The target is a DUF2147 domain-containing protein from Flavobacteriaceae.

Target sequence: MKYISLLVLFFMSGLSYGQGIIGQWETYDDETNQKKALIEIYQTNDSFYAKIVESYVKGTSGICEKCEGAKKDQPIAGLVIIEDLKEDDDEFNGGTILDPENGKTYKCYLQLLETNKLKVRGYLGFSLLGRTQYWRRKE

Starting nanobody, numbered sequentially along the chain: EVQLVESGGGLVQAGGSLRLSCVASGITNFRGIKAWYRQPPGNERDWVATIRKDGTGYADSVKGRFTVSRDNAKNTLYLQMNSLEPEDTATYYCWDERRDIWGQGTLVTVSS

Here is the predicted structure of the unmutated complex.
Amino acid sequence: MKYISLLVLFFMSGLSYGQGIIGQWETYDDETNQKKALIEIYQTNDSFYAKIVESYVKGTSGICEKCEGAKKDQPIAGLVIIEDLKEDDDEFNGGTILDPENGKTYKCYLQLLETNKLKVRGYLGFSLLGRTQYWRRKE
Amino acid sequence: EVQLVESGGGLVQAGGSLRLSCVASGITNFRGIKAWYRQPPGNERDWVATIRKDGTGYADSVKGRFTVSRDNAKNTLYLQMNSLEPEDTATYYCWDERRDIWGQGTLVTVSS
Repeated sequence: MKYISLLVLFFMSGLSYGQGIIGQWETYDDETNQKKALIEIYQTNDSFYAKIVESYVKGTSGICEKCEGAKKDQPIAGLVIIEDLKEDDDEFNGGTILDPENGKTYKCYLQLLETNKLKVRGYLGFSLLGRTQYWRRKE
Repeated sequence: EVQLVESGGGLVQAGGSLRLSCVASGITNFRGIKAWYRQPPGNERDWVATIRKDGTGYADSVKGRFTVSRDNAKNTLYLQMNSLEPEDTATYYCWDERRDIWGQGTLVTVSS
């Protein structure tokens, strides 16, 4: 009876592609630095999207009351907040981000600063009014 | 380690033109949103112009007179200023929005 089949894989090291921005990310409140939400970034065809998996904000209705159109009064959990980003060298841009607190949509770009640190920039117009957040990858 | 240096400012008579440059050093990629701001003497810093992948935008006070452009191969942002007016007198700053860094500024003085 021979069970000695030690397959020592030759895959001791190698360049790994494809972690990118896809996966789950945690967002934080700008003022308190407390965890606000769990976000999933995913790809459909050549475009990147993000949805809220879970919100940790307490004392809310749990719906997007201030959203417009098809997103009005939809549950916060499962709400798609980033749409239509394209990979462009070291950025993901050309898309939008929805702020469910005010129901407004902003132009958006993402930049992966480190494997587990994502810059998220939302802005309006050419005067660049907006804000920047940093998301951390969920382990 | 990353620095922005503006140049091309100076004294010019009203109706004249200047071209400002902003050169980035310590950087391998000059992509992303870039902007020009100006600070008139004794006043707050005001937005002037922005260049993005999808286009350019200008403050109403300079629209039609100023043109923002860039040369990513030279890590340089430009501001062509035509038909200058005394009200354009200011220190002009470039901003790398992506890195949130500012240049030291270049003074433009427009005499009447």

All structures and outcomes described here are computed by a structural model, so they are plausible predictions that no measurement has confirmed.

## Candidate 1: E97G/R98D

Both substitutions are in the binder's CDR3. E97 forms a salt bridge with target R121, hydrogen-bonds to Y109 and lies against Y109 and L128. Binder R98 pairs with target D90 and E91, and its backbone hydrogen-bonds to K119.

Predicted binding is greatly reduced, and the starting nanobody remains the best design so far. The model cannot place the variant reliably, so the reason must be inferred: glycine removes one salt bridge, while aspartate brings a negative charge toward two acidic target residues.

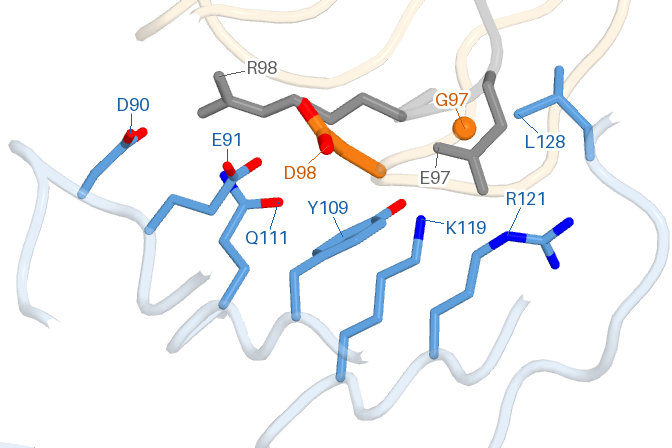
E97G/R98D near target D90, E91, Y109 and R121, with old side chains in gray, new ones in orange and target residues in blue. Here and below, any dashes link polar atoms that lie close in one sampled model; a bond that most other predictions lack is treated as absent in the text.

## Candidate 2: D54S/E97G

In CDR2, binder D54 forms a salt bridge with target K107. It becomes serine, and E97, the partner of target R121 and Y109, again becomes glycine.

This candidate is much less likely to bind, by the model, and has no dependable pose. Keeping R98 is not enough, probably because both acidic partners of the target's basic residues are gone.

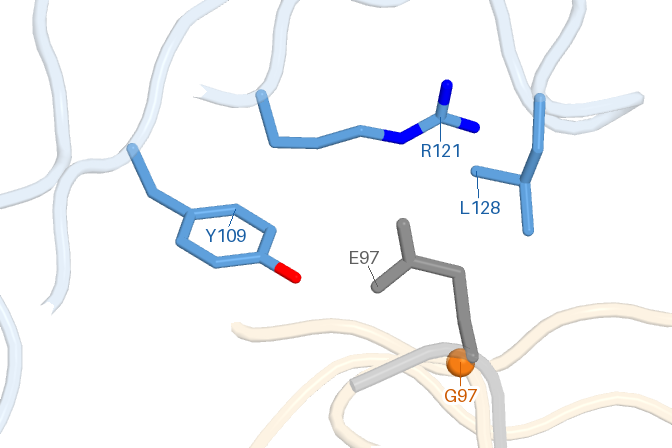
E97G laid onto the earlier design's pose, beside target Y109, R121 and L128.

## Candidate 3: R52K/R98N

Binder R52, in CDR2, rests against target K107, Y123 and F126 and hydrogen-bonds to the backbone of G125. Its positive charge is close to that of K107. Binder R98 pairs with target D90 and E91.

The calculation strongly disfavors the pair and leaves its contacts uncertain. Lysine would keep the repulsion with K107, while neutral asparagine cannot replace the salt bridges of R98.

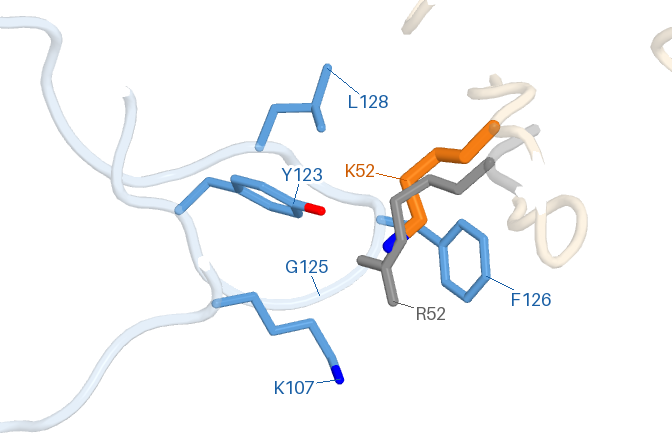
R52K among target K107, Y123, G125 and F126.

## Candidate 4: R52I/D54S

Both binder residues sit by target K107, R52 as a like charge and D54 as a salt-bridge partner.

Predicted binding is essentially unchanged, and the starting design is kept. I52 still contacts target Y123 and F126 but loses the hydrogen bond to G125, and S54 makes no lasting contact. Removing a repulsion may offset removing the attractions. Neither original residue appears essential when both are replaced together.

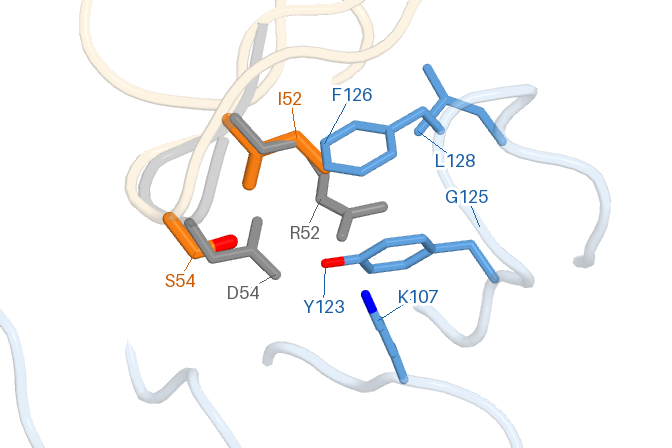
R52I/D54S with target K107, Y123 and F126.

## Candidate 5: T56W/G57V/R98K

Binder T56 and G57, in CDR2, only graze target F126. Both grow larger, while R98, the partner of target D90 and E91, becomes lysine.

The result is a far poorer predicted binder with no clear placement. Lysine keeps the charge but lacks arginine's broad hydrogen-bonding group, and the added bulk may distort CDR2. The two possibilities cannot be separated here.

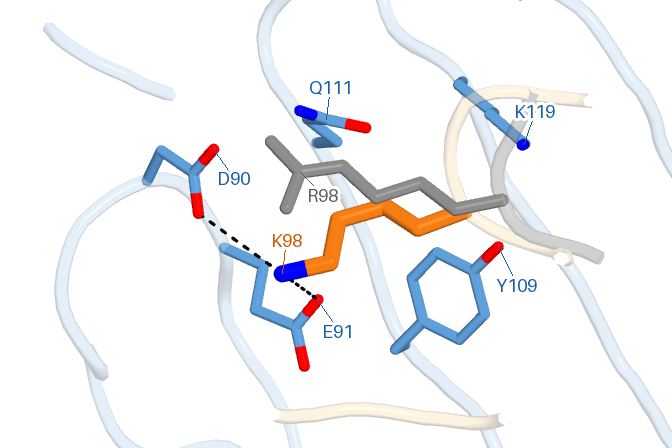
R98K near target D90, E91 and K119.

## Candidate 6: R31E/D54G/G55N

In CDR1, binder R31 forms salt bridges with target D88 and D89. Binder D54 pairs with target K107, and binder G55 brushes target F126.

This variant is expected to be a much weaker binder, and its position on the target is unresolved. Reversing a charge beside two aspartates is a plausible cause, although the CDR2 substitutions may contribute.

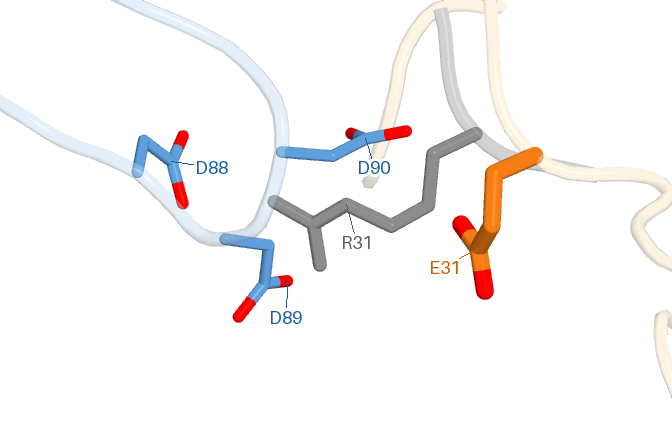
R31E beside target D88, D89 and D90.

## Candidate 7: R52T/R98D

Threonine replaces binder R52, which lies against target K107, Y123 and F126. Aspartate replaces R98 opposite target D90 and E91.

Predicted binding is sharply reduced, and no trustworthy complex emerges. As in the first candidate, an acid facing the target's acids is the likely problem.

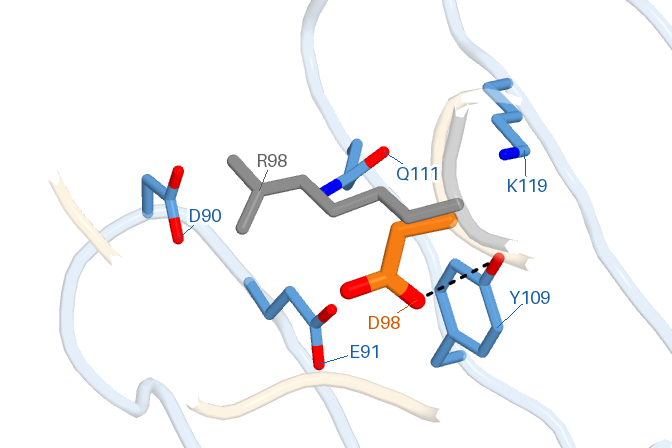
R98D with target D90, E91, Y109 and K119.

## Candidate 8: R52T/K53R/R98D

The previous pair is joined by a substitution at binder K53, which forms a salt bridge with target D88 and a hydrogen bond with N93.

Against the best design so far, this combination is heavily disfavored by the calculation, and its contacts cannot be assigned. Arginine preserves the charge at 53 but presumably does nothing to relieve repulsion at 98.

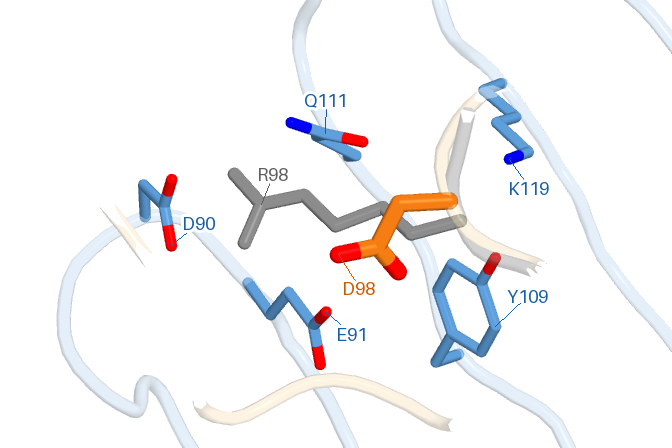
R98D laid onto the earlier design's pose, near target D90 and E91.

## Candidate 9: R52T/E97F

Binder R52, next to target Y123 and F126, again becomes threonine. Phenylalanine replaces E97, which bonds to target Y109 and R121.

By the model, binding is far less likely, and no pose stands out. An aromatic ring might suit nearby Y109 and L128, but it supplies neither glutamate's hydrogen bond nor its salt bridge, which may matter more here.

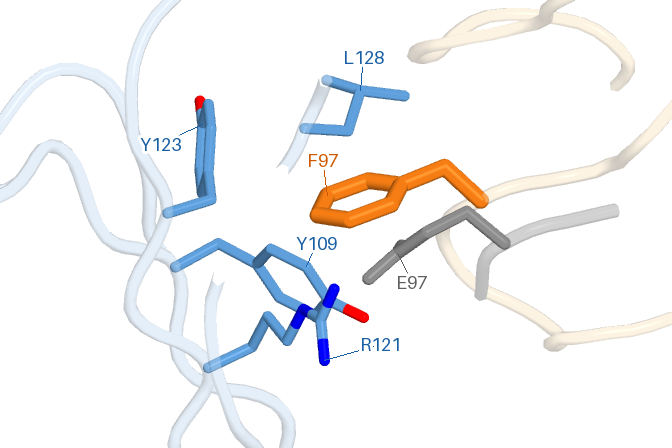
E97F among target Y109, R121, Y123 and L128.

## Candidate 10: R52F/R98T

Two binder arginines change: R52, against the rings of target Y123 and F126, and R98, paired with target D90 and E91.

This is a much poorer predicted binder, without a settled orientation. Losing the charge at 98 could explain it, so whether phenylalanine fits at 52 stays open.

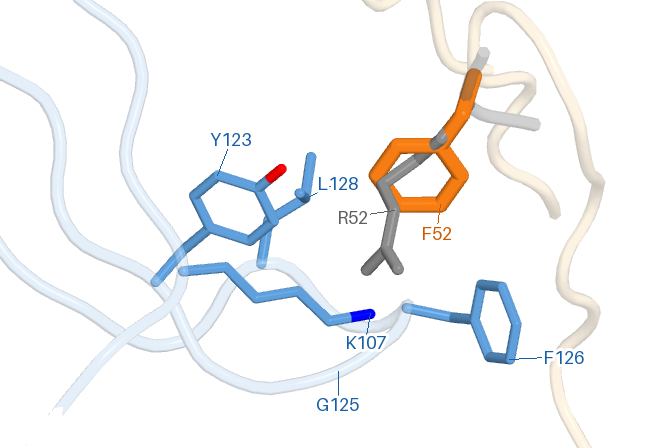
R52F beside target K107, Y123 and F126.

## Candidate 11: I33V/R52V/K53T

Binder I33, in CDR1, nestles against target Y109, Y123 and L128. Binder R52 also touches Y123, and K53 bonds to target D88 and N93.

Predicted binding is reduced by a wide margin, and the geometry is uncertain. Shortening all three side chains probably loosens hydrophobic packing while also giving up the salt bridge to D88.

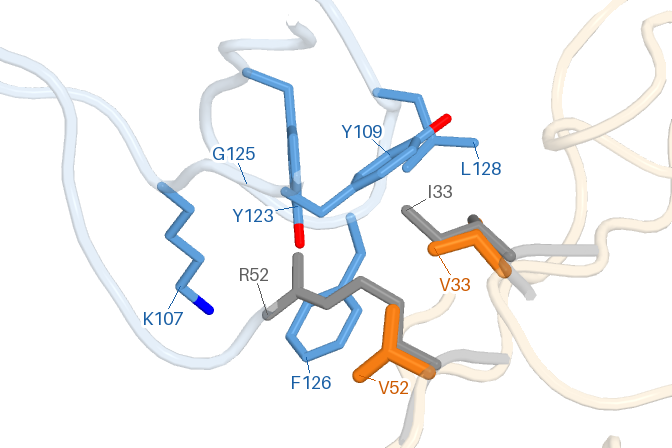
I33V/R52V with target Y109, Y123, F126 and L128.

## Candidate 12: R52T/T56S/W95L

Binder R52 sits by target K107, Y123 and F126, while T56 just reaches F126. In CDR3, binder W95 leans on target L128.

Predicted binding is improved, and this becomes the best design so far, with all three substitutions carried forward. T52 contacts target F126, S56 remains marginal, and L95 has no persistent target contact. Binder R98 gains packing against target Y109, although the salt bridges from R31 to target D89 and from D54 to target K107 disappear.

Removing the positive charge beside K107 may help. However, R52T also appears in three disfavored candidates, each altered at 97 or 98, and no single substitution can take the credit.

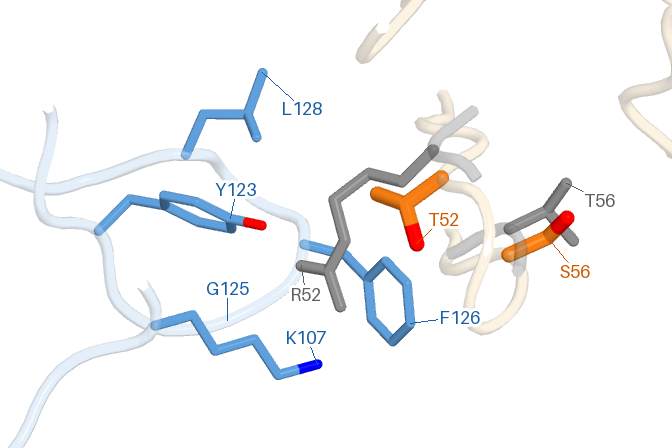
R52T/T56S near target K107, Y123 and F126.

## Candidate 13: L95W/E97L/R98N

Binder L95, which stays largely off the target, reverts to tryptophan. E97 and R98, which hold target R121, D90 and E91 through salt bridges, both become neutral.

The calculation strongly disfavors this candidate and gives no reliable arrangement. Any packing that tryptophan restores seems unable to make up for the lost CDR3 charges.

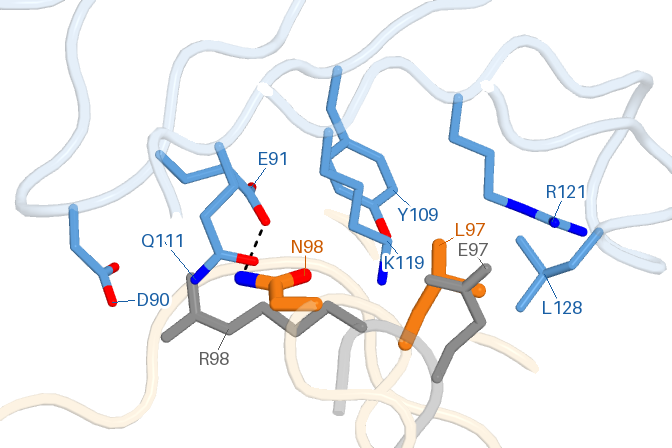
E97L/R98N with target D90, E91, Y109 and R121.

## Candidate 14: G55R/G57P

Both of these binder glycines in CDR2 make only glancing contact with target F126.

A far weaker binder is expected, and the model finds no convincing pose. Such slight contacts do not explain the result. The loop may need glycine's backbone freedom, which proline especially restricts, or R55 may be repelled by target K107.

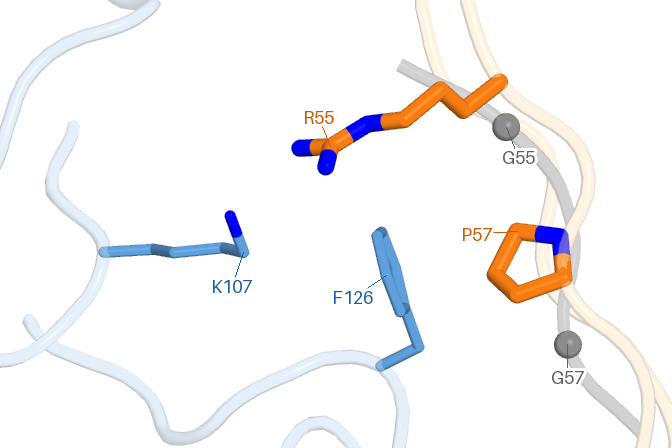
G55R/G57P beside target K107 and F126.

## Candidate 15: T50R/G57N/E97Q

In CDR2, binder T50 hydrogen-bonds to the backbone of target F126 and fits against F126 and L128. Binder G57 skims F126, and E97 pairs with target R121.

This variant is much less likely to bind, by the model, and its interface is undefined. Arginine may be too large at 50, glutamine cannot form the salt bridge, and a loop glycine is lost as well.

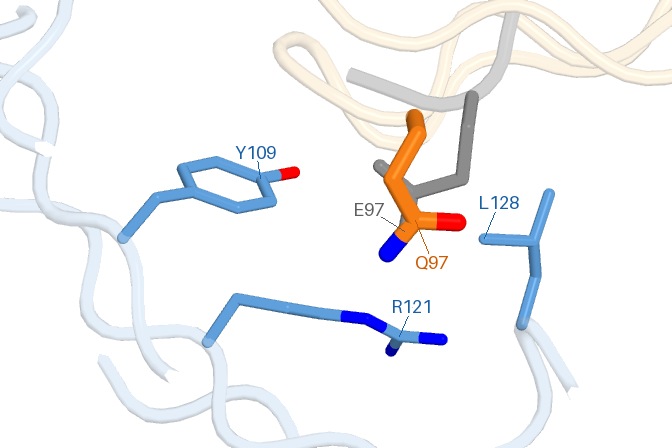
E97Q near target Y109, R121 and L128.

## Candidate 16: T52Y/S56L/G57W

Three small binder residues become bulky. T52 rests on target F126, which S56 and G57 touch only lightly.

Predicted binding is greatly reduced, with no credible placement. Crowding around F126 is a reasonable guess. Every candidate that replaces G57 fares badly, though always alongside other substitutions.

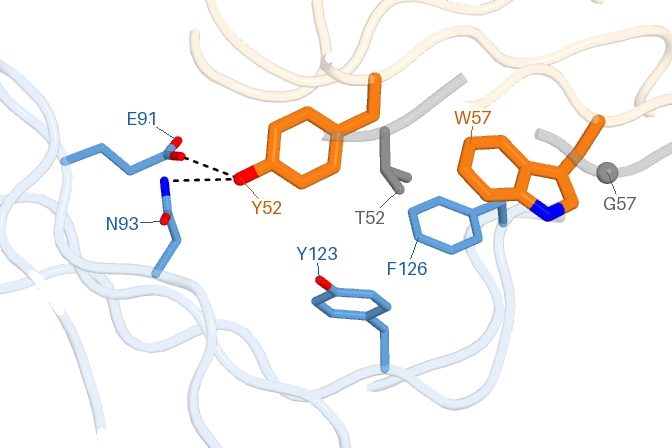
T52Y/G57W with target E91, N93, Y123 and F126.

## Candidate 17: R31K/T50S

Binder R31 now pairs with target D88 alone. Binder T50 bonds to the backbone of target F126 and contacts F126 and L128.

The calculation favors this pair, and both substitutions join the best design so far. K31 keeps the D88 salt bridge and adds contact with target D89, while S50 preserves threonine's interactions. Binder D54 regains its salt bridge to target K107, and K53 trades its hydrogen bond with target N93 for packing. Smaller side chains with the same chemistry may let the loops settle better, but neither substitution is tested alone.

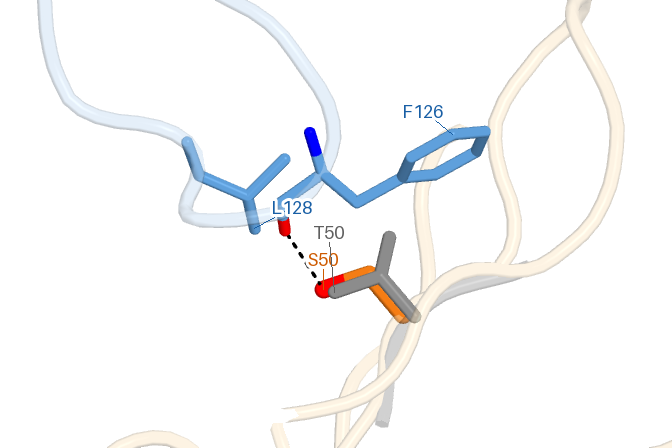
T50S beside target F126 and L128.

## Candidate 18: T52N/R98N

Binder T52 now lies against target Y123 and F126. Binder R98 pairs with target D90 and E91 and also contacts Y109 and K119.

The variant is a far poorer predicted binder and is not kept. N98 retains the Y109 packing and the backbone bond to K119, but a hydrogen bond to E91 replaces the salt bridges. N52 hardly reaches F126. Binder S50 loses contact with target L128 and D54 loses its salt bridge, although E97 gains contact with L128 and K53 again hydrogen-bonds to N93. Lost charge pairing and looser CDR2 packing probably both contribute.

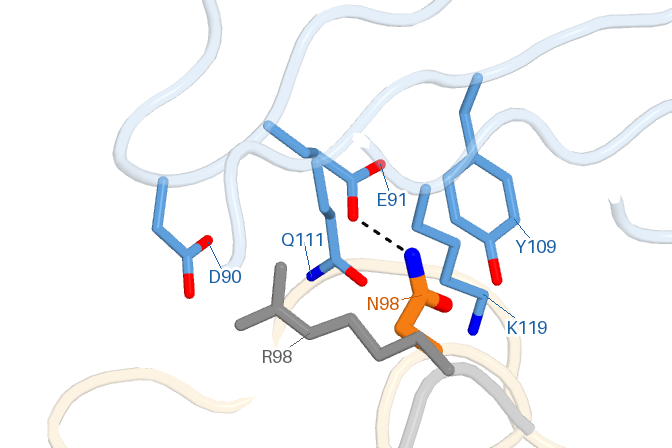
R98N with target D90, E91, Y109 and K119.

## The final design

Candidate 17 is the best overall. It carries R31K/T50S/R52T/T56S/W95L and is a far better predicted binder than the starting nanobody, with an interface modelled at moderate confidence.

Final sequence: EVQLVESGGGLVQAGGSLRLSCVASGITNFKGIKAWYRQPPGNERDWVASITKDGSGYADSVKGRFTVSRDNAKNTLYLQMNSLEPEDTATYYCLDERRDIWGQGTLVTVSS

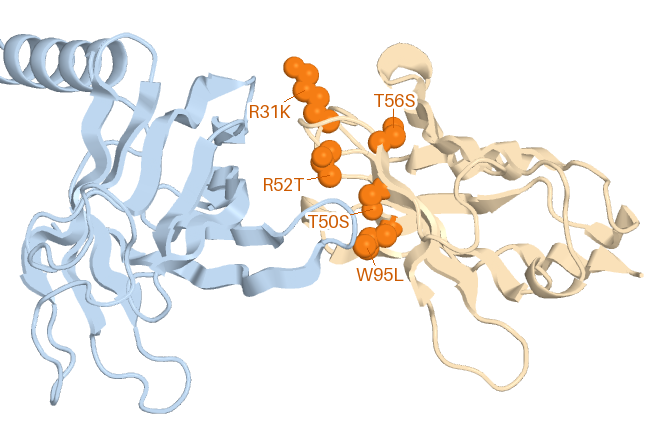
The final complex, with the target in pale blue, the binder in pale orange and side chains that differ from the start as orange spheres.

## What this target wants from a binder

The predictions favor matched charges. Basic binder residues at 31, 53 and 98 meet the acidic target stretch from D88 to E91, where binder N29 also hydrogen-bonds to D90. Binder E97 engages target R121 and Y109. Every candidate that alters E97 or R98 is strongly disfavored, though neither is ever changed alone. The salt bridge from binder D54 to target K107 appears more dispensable.

Around target Y109, Y123, F126 and L128, the predictions favor designs that keep hydrophobic I33 and framework W47, with a small hydroxyl side chain at 50 and a compact, uncharged one at 52. Binder W47 and S50 both combine packing with a hydrogen bond to the F126 backbone.

The predictions argue against acids at binder positions 31 or 98, neutral residues at 97 or 98, and bulky or rigid replacements at 55 to 57.